Client: The target is an ANTAR domain-containing protein from Streptomyces.

Target sequence: MTGQYADPDPLTTLQEEVGQLRRAVASHAIIDQAIGVVITVGSLHPEHGWAVLRHISQHTNIKLRDVAHLLVRWPATGRLPERIREALPAAVDHARSTAPAGRADREDGRTG

Starting nanobody: EVQLVESGGGLVQAGGSLRLSCVASGITIKNHAMAWYRQPPGNERDWVATIIGGKTEYADSVKGRFTVSRDNAKNTLYLQMNSLEPEDTATYYCWDLKNAIWGQGTLVTVSS

A model of the two together, with the target as the first chain:
């Protein structure tokens, strides 16, 4: 009954690593779901959805994962904290203003 | 051209009521997430009420006094404001999240 009892066995170590990976995947999934909600309700390019979440999180001091949980449920519940509601228009404007240079040129002088 | 035009503002005595309208043109607002915001003189813009997915929610300061609704046939968002208080004095703005556009605002003044 030697080093095997003093050290975690390989199976326990792998189970802990799998658990950590599963939690990381779940965290990324909720953020991706929230991005999908935002780009749908706000007709945003997918690249800009992340900027909305980040802006809200930074200006409300609510953790990004918690912002994501609230946004995912928002269309069904109709509920968001007032702090997020106050930040939402600026977050959407910020996300829309981060356009590539080529896109900005088209908007400046193009017709039709 | 896409635009939102608010109307129905004016001078009212405390305890009175007003109904604001936000008429959309160039877009159909059915199923859009939309909101009312207000900007008191010399202050930041505050969230008032939201409608999304047939659900409504209100800022704590207006719950029980204000009601947001939408008439899809008239392409119009409404804000019914009852039991008005001097603190409700502000320019009221309609916001369409889907297109990230604001109306020009309508002034509500509540006298004591």
């Amino acid at each position: 009954m030697t080093g095997q009892y003093a050290d975690p066995d390989p199976l326990t170590t792998l189970q802990e690593e799998v658990g950590q990976l599963r939690r990381a995947v779940a965290s990324h999934a909720i953020i991706d779901q929230a991005i999908g909600v935002v780009i749908t309700v706000g007709s945003l390019h997918p690249e800009h959805g992340w900027a909305v979440l980040r802006h809200i999180s930074q200006h409300t001091n609510i953790k990004l994962r918690d912002v994501a949980h609230l946004l995912v449920r928002w269309p069904a519940t109709g509920r968001l904290p007032e702090r997020i509601r106050e930040a939402l228009p600026a977050a959407v404007d910020h996300a829309r203003s981060t356009a590539p240079a080529g896109r900005a040129d088209r908007e400046d002088g193009r017709t039709g | 051209e896409v635009q939102l035009v608010e109307s129905g503002g004016g001078l009212v005595q405390a305890g009175g009521s007003l109904r604001l309208s936000c008429v959309a043109s160039g877009i159909t607002i059915k199923n859009h997430a939309m909101a009312w915001y207000r900007q008191p003189p010399g202050n930041e813009r505050d969230w008032v009420a939201t409608i999304i997915g047939g659900k409504t929610e209100y800022a704590d300061s207006v719950k029980g006094r204000f009601t947001v609704s939408r008439d899809n046939a008239k392409n119009t968002l409404y804000l019914q404001m009852n039991s008005l208080e001097p603190e409700d004095t502000a320019t009221y703005y309609c916001w369409d999240l889907k297109n990230a556009i604001w109306g020009q605002g309508t002034l509500v003044t509540v006298s004591s």

Consultant: All structures and binding outcomes here are computed predictions, untested by experiment.

Client: Numbering each chain sequentially, the first variant makes the binder changes p.Gly53Asn and p.Leu97Met. Gly53 in CDR2 has no stable contact, while Leu97 in CDR3 rests against target Val41, Gly42, Trp74 and Val92. What happens?

Consultant: Predicted binding is stronger, and this becomes the working design. Asn53 hydrogen-bonds to the backbone of target Pro75, and Met97 keeps leucine's partners while reaching target Leu88. Either the new bond or fuller hydrophobic packing could explain the gain.

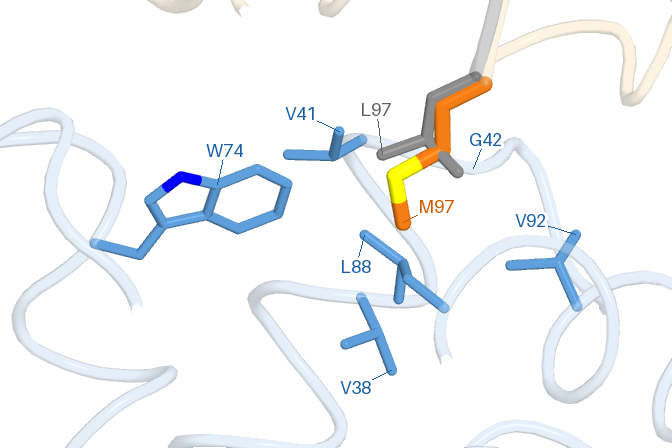
The p.Leu97Met site, with the old side chain gray, the new one orange and target residues, including Val41, Trp74 and Leu88, blue. Each close-up shows one of several predicted models, with close polar atoms joined by dashes; the text counts only contacts that most of the models share.

Client: What about p.Thr50Val with p.Ile52Thr in CDR2? Thr50 touches and hydrogen-bonds to target Arg85, and Ile52 lies against target Trp74 and Pro75.

Consultant: The calculation strongly disfavors the pair. Val50 only grazes Arg85, Thr52 meets target Val41 instead, and binder Asn53 loses its bond. Giving up nonpolar cover on Trp74 and Pro75 may contribute.

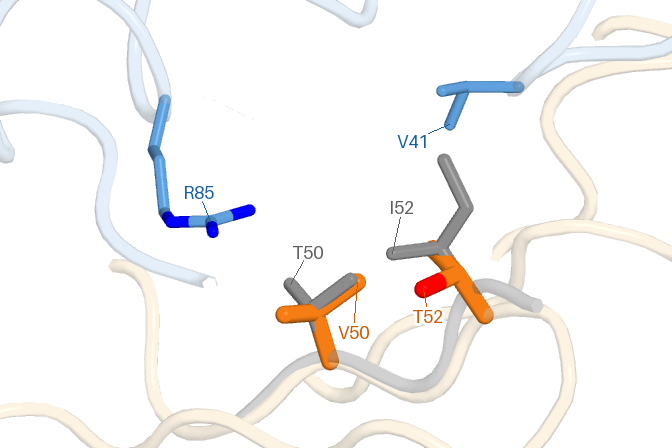
Changes p.Ile52Thr and p.Thr50Val near target Val41 and Arg85, with the old binder overlaid on the new pose.

Client: And p.Asn99Ser in CDR3, where Asn99 just brushes target Arg96?

Consultant: Predicted binding is essentially unchanged, so Asn99 stays. Serine is equally peripheral, which probably explains the tolerance, although binder Lys98 loses its bond to the backbone of target Thr40.

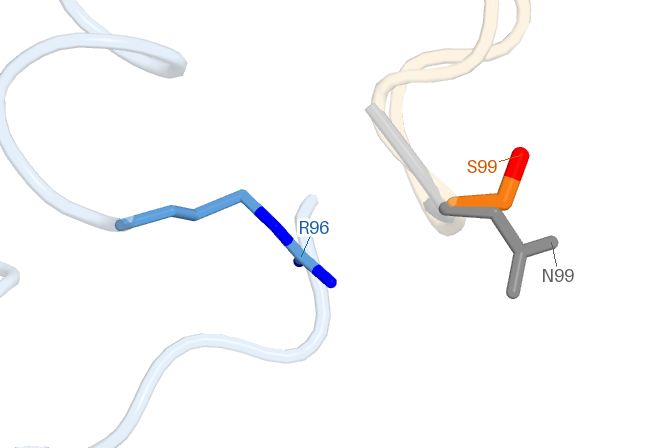
The p.Asn99Ser change beside target Arg96.

Client: How do p.Ala33Asn and p.Glu57Asp fare? Ala33 in CDR1 skims target Val41, and Glu57 in CDR2 leans on target Arg79 and Arg85.

Consultant: Predicted binding is much weaker, and the binder cannot be placed reliably. Aspartate may be too short or asparagine too bulky, but there are no dependable contacts to judge by.

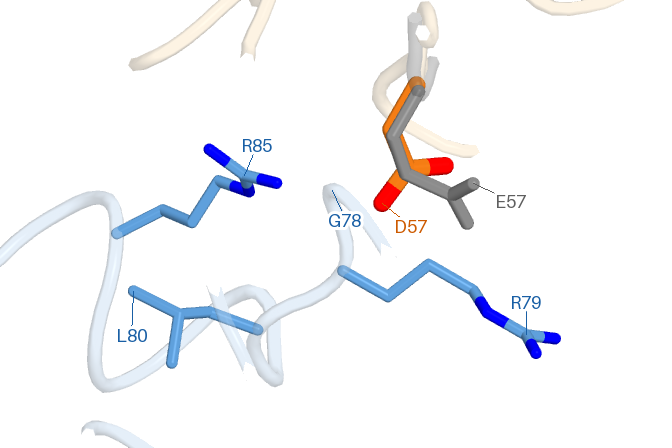
The p.Glu57Asp change near target Arg79, Leu80 and Arg85.

Client: Next is p.Ala59Gly with p.Trp95Gln. Ala59 in CDR2 hardly reaches target Glu82, while Trp95 in CDR3 covers target Leu88, Pro89 and Val92.

Consultant: This variant greatly underperforms in silico, with no trustworthy bound arrangement. Removing a large ring from a nonpolar patch is a plausible cause, though glycine's flexibility could also matter.

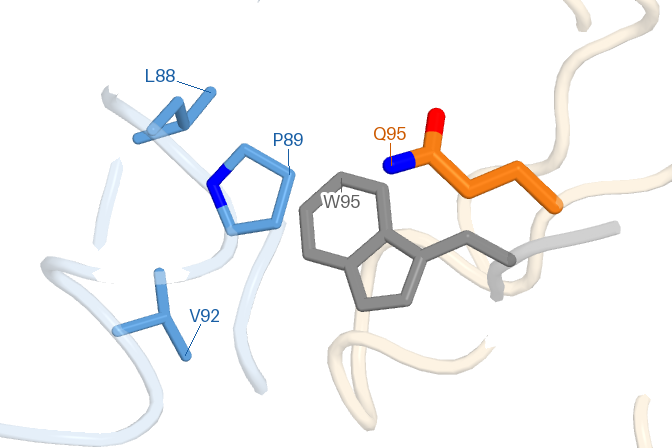
The p.Trp95Gln change beside target Leu88, Pro89 and Val92.

Client: What does p.Thr50Ser do alone? The threonine both presses against target Arg85 and bonds to it.

Consultant: It is predicted to improve binding and joins the working design. Ser50 keeps the hydrogen bond without the packing, and binder Ala33 now meets target Trp74, though binder Lys98 loses its backbone bond to target Arg96. Shedding a methyl group may let the surfaces settle together.

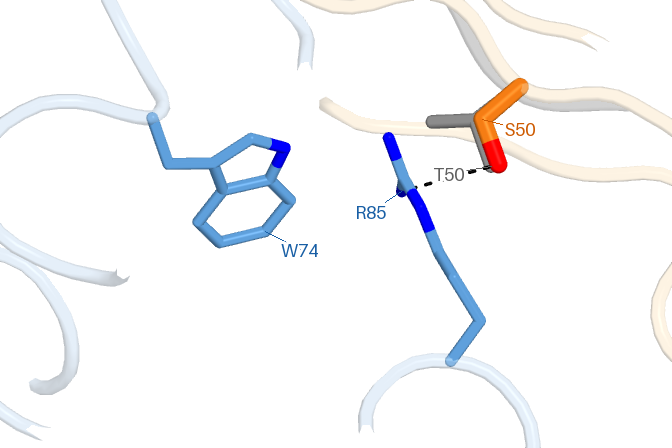
The p.Thr50Ser change with target Trp74 and Arg85.

Client: Suppose p.Trp95Gln comes with p.Ala100Lys. In CDR3, Trp95 sits on target Leu88, Pro89 and Val92, and Ala100 on target Arg96.

Consultant: Predicted binding is sharply reduced, and no reliable pose emerges. Losing the ring may be costly, and lysine near Arg96 could add charge repulsion.

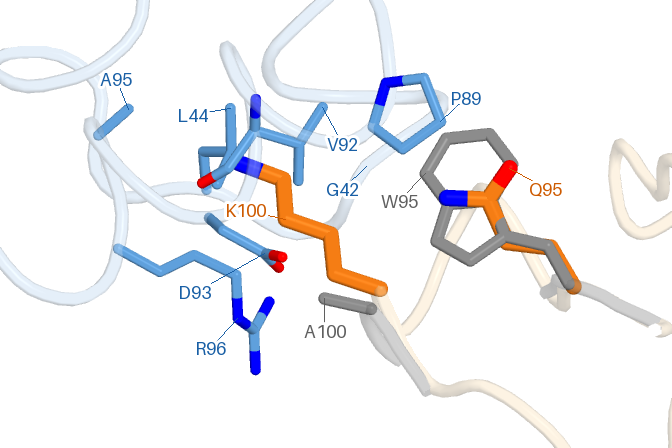
Changes p.Ala100Lys and p.Trp95Gln near target Pro89, Val92 and Arg96, with the variant overlaid on the earlier design's pose.

Client: And p.Lys98Asn? This CDR3 lysine hydrogen-bonds to the backbone of target Thr40.

Consultant: The calculation has no clear preference, so Lys98 remains. Asn98 touches target Gly42 and bonds to the target's Val41 backbone, Ser43 and, through its own backbone, Arg96. Those gains may be offset as binder Ala33 and Ile52 lose target Trp74 and Pro75, respectively.

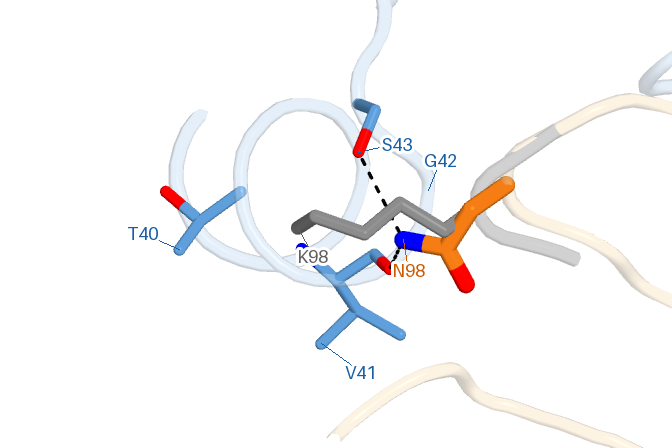
The p.Lys98Asn change alongside target Thr40, Val41, Gly42 and Ser43.

Client: What of p.Ser50Asp with p.Ile52Ser? Ser50 bonds to target Arg85, and Ile52 contacts target Trp74 and Pro75.

Consultant: Together they are predicted to impair binding. Asp50 forms a salt bridge with Arg85, but Ser52 merely grazes target Val41, and binder Asn53 loses its bond. The charge pair apparently cannot make up for what is lost around Pro75.

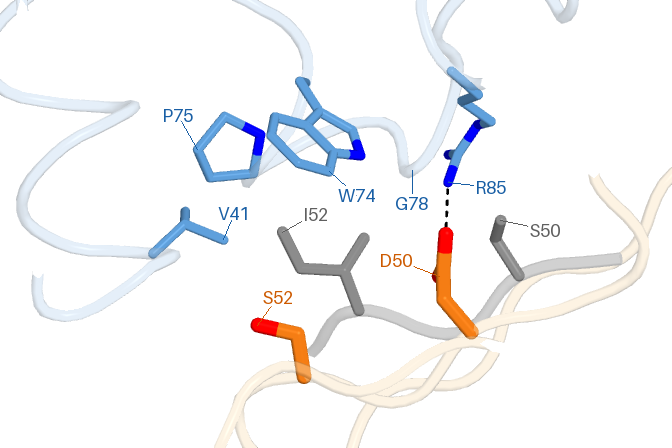
Changes p.Ile52Ser and p.Ser50Asp among target Val41, Trp74, Pro75 and Arg85.

Client: Starting from those same contacts, how about p.Ser50Asn with p.Ile52Pro?

Consultant: Predicted binding is weaker than for the working design. Asn50 scarcely meets target Arg85, Pro52 finds no lasting partner, and binder Asn53 again loses its bond. Besides giving up packing, proline may distort CDR2.

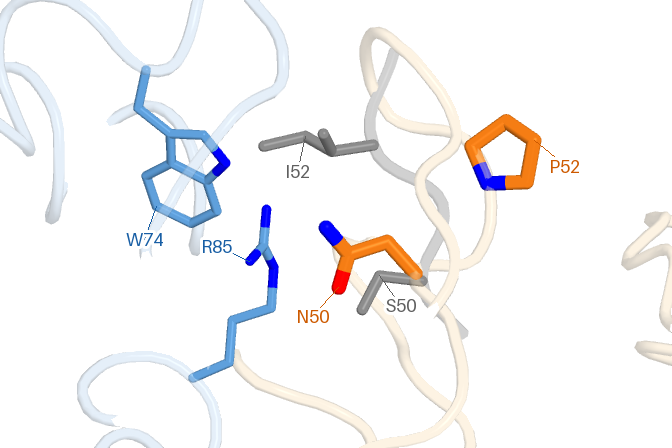
Changes p.Ile52Pro and p.Ser50Asn near target Trp74 and Arg85, with the old binder overlaid on the new pose.

Client: Consider p.Ala33Gly with p.Asn53Val. Ala33 touches target Trp74, and Asn53 bonds to the backbone of target Pro75.

Consultant: These are heavily disfavored by the calculation. Both new residues only skim target Val41, and binder Ile52 slips off Pro75. Glycine lacks a methyl to pack with and valine's side chain cannot hydrogen-bond, so either could be responsible.

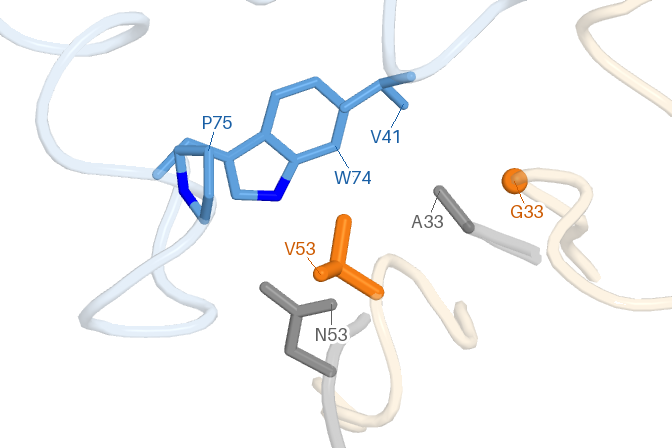
Changes p.Ala33Gly and p.Asn53Val with target Val41, Trp74 and Pro75.

Client: What follows from p.Lys55Arg and p.Trp95Phe? Lys55 in CDR2 runs along target Ala76, Thr77 and Gly78, and Trp95 covers target Leu88, Pro89 and Val92.

Consultant: Predicted binding falls steeply, leaving the pose uncertain. Although both changes are conservative, the smaller ring may cover too little, or arginine's broader tip may fit poorly.

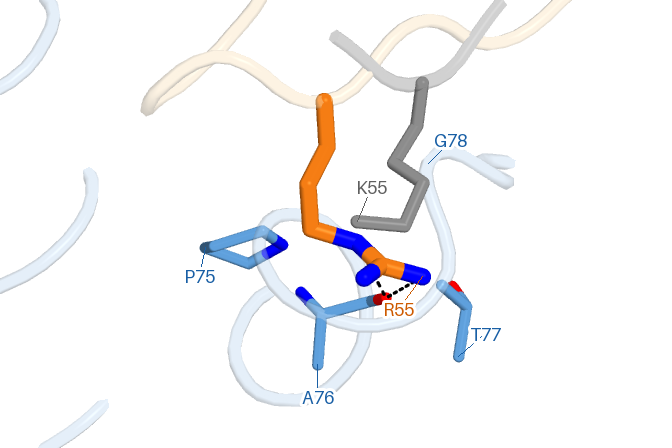
The p.Lys55Arg change beside target Ala76, Thr77 and Gly78.

Client: And p.Ser50Leu with p.Ala59Val? Ser50 bonds to target Arg85, while Ala59 brushes target Glu82.

Consultant: The pair underperforms by a wide margin in silico. Leu50 trades the bond for contact with target Trp74. Val59 stays marginal, and binder framework residues Trp47 and Asp60 lose their contacts with Glu82. Added bulk at either site may displace the framework.

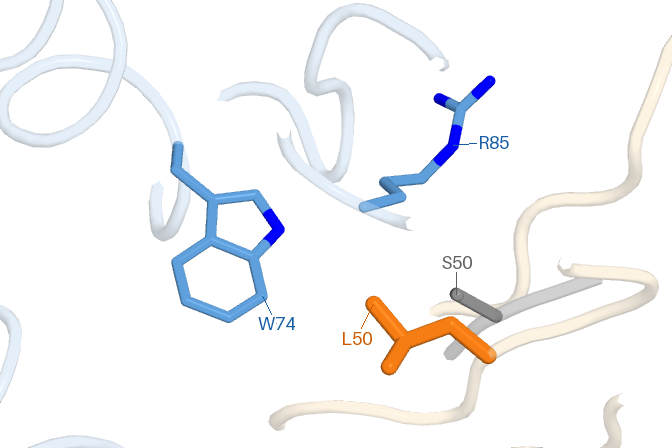
The p.Ser50Leu change near target Trp74 and Arg85.

Client: How about p.Ala59Ile with p.Met97Val? Ala59 has little contact with target Glu82, whereas Met97 nestles among target Val41, Gly42, Trp74, Leu88 and Val92.

Consultant: Predicted binding is greatly reduced. Val97 retains only Val41, Ile59 has no consistent partner, and binder Asp60 loses its backbone bond to Glu82. Valine seems too short for the pocket, though bulk at 59 may also hurt.

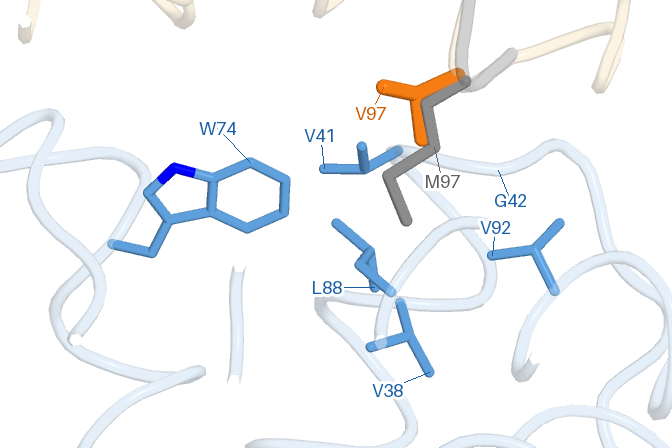
The p.Met97Val change among target Val41, Trp74, Leu88 and Val92.

Client: What about p.Trp95Tyr alone, replacing the ring that lies over target Leu88, Pro89 and Val92?

Consultant: It is predicted to impair binding severely. Tyr95 keeps only Pro89, and binder Met97 loses target Gly42 and Val92. This isolates position 95 and suggests that tryptophan's broad ring both covers the patch and supports neighboring packing.

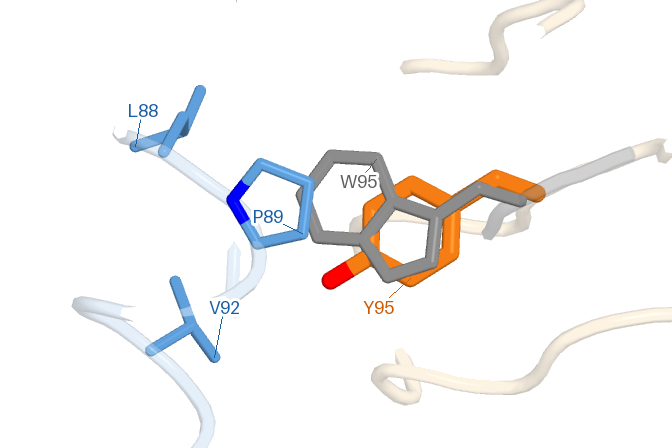
The p.Trp95Tyr change with target Leu88, Pro89 and Val92.

Client: And p.Ser50Ala with p.Ile52Phe? Ser50 bonds to target Arg85, and Ile52 rests on target Trp74 and Pro75.

Consultant: Predicted binding is improved, and both changes enter the working design. Phe52 keeps isoleucine's partners and adds target Val41, while binder Lys98 regains its backbone bond to target Arg96. Ala50 hardly contacts Arg85, so that hydrogen bond appears dispensable here. A small residue beside a larger aromatic one may fill the space better, though their effects cannot be separated.

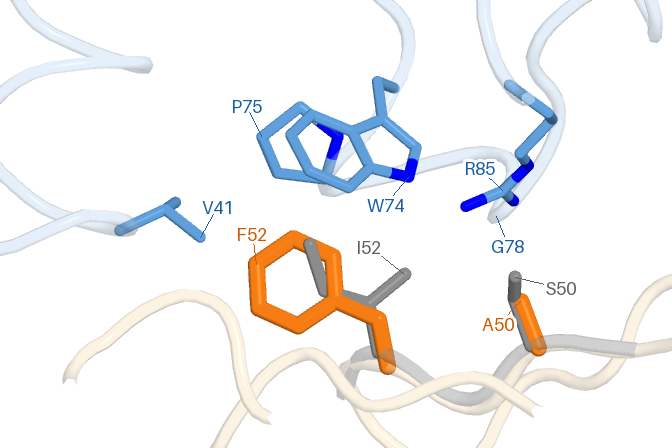
Changes p.Ile52Phe and p.Ser50Ala among target Val41, Trp74, Pro75 and Arg85.

Client: Which design comes out best overall?

Consultant: The one carrying p.Thr50Ala, p.Ile52Phe, p.Gly53Asn and p.Leu97Met. Its interface is confidently modelled, and its predicted binding is far stronger than the starting nanobody's.

Final sequence: EVQLVESGGGLVQAGGSLRLSCVASGITIKNHAMAWYRQPPGNERDWVAAIFNGKTEYADSVKGRFTVSRDNAKNTLYLQMNSLEPEDTATYYCWDMKNAIWGQGTLVTVSS

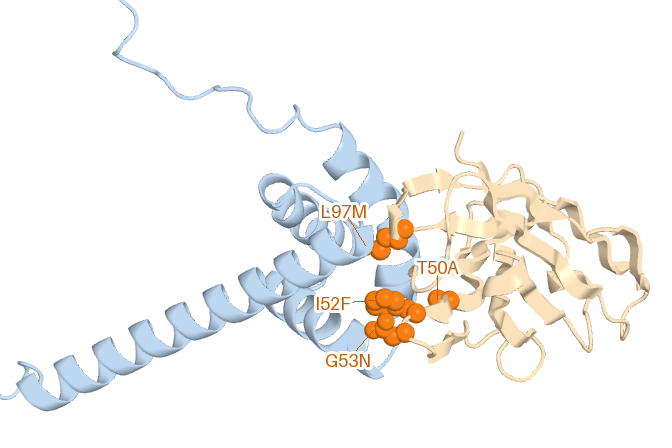
The final complex, with the target pale blue, the binder pale orange and side chains that differ from the start as orange spheres.

Client: What does this target want from a binder?

Consultant: The predictions favor broad hydrophobic coverage. That means binder Trp95 over target Leu88, Pro89 and Val92, a long nonpolar side chain like Met97 among target Val41, Trp74 and Leu88, and a large hydrophobe like Phe52 against target Trp74 and Pro75. Nearby, they favor small binder residues: alanine or serine at 50, and alanine at 33.

Around that core, the favored design has polar contacts. Binder Asn53 and Lys98 bond to the target backbone at Pro75 and Thr40, respectively, and binder Glu57 forms a salt bridge with target Arg85, which also contacts the binder's framework Tyr37 and Trp47. Asparagine at binder position 98 or serine at 99 is tolerated.

The clearest thing to avoid is replacing binder Trp95, even with tyrosine. The calculation also disfavors variants with bulk at binder positions 50 or 59, small polar residues or proline at 52, valine at 53 or 97, or aspartate at 57, although those lessons come from paired changes and are less certain.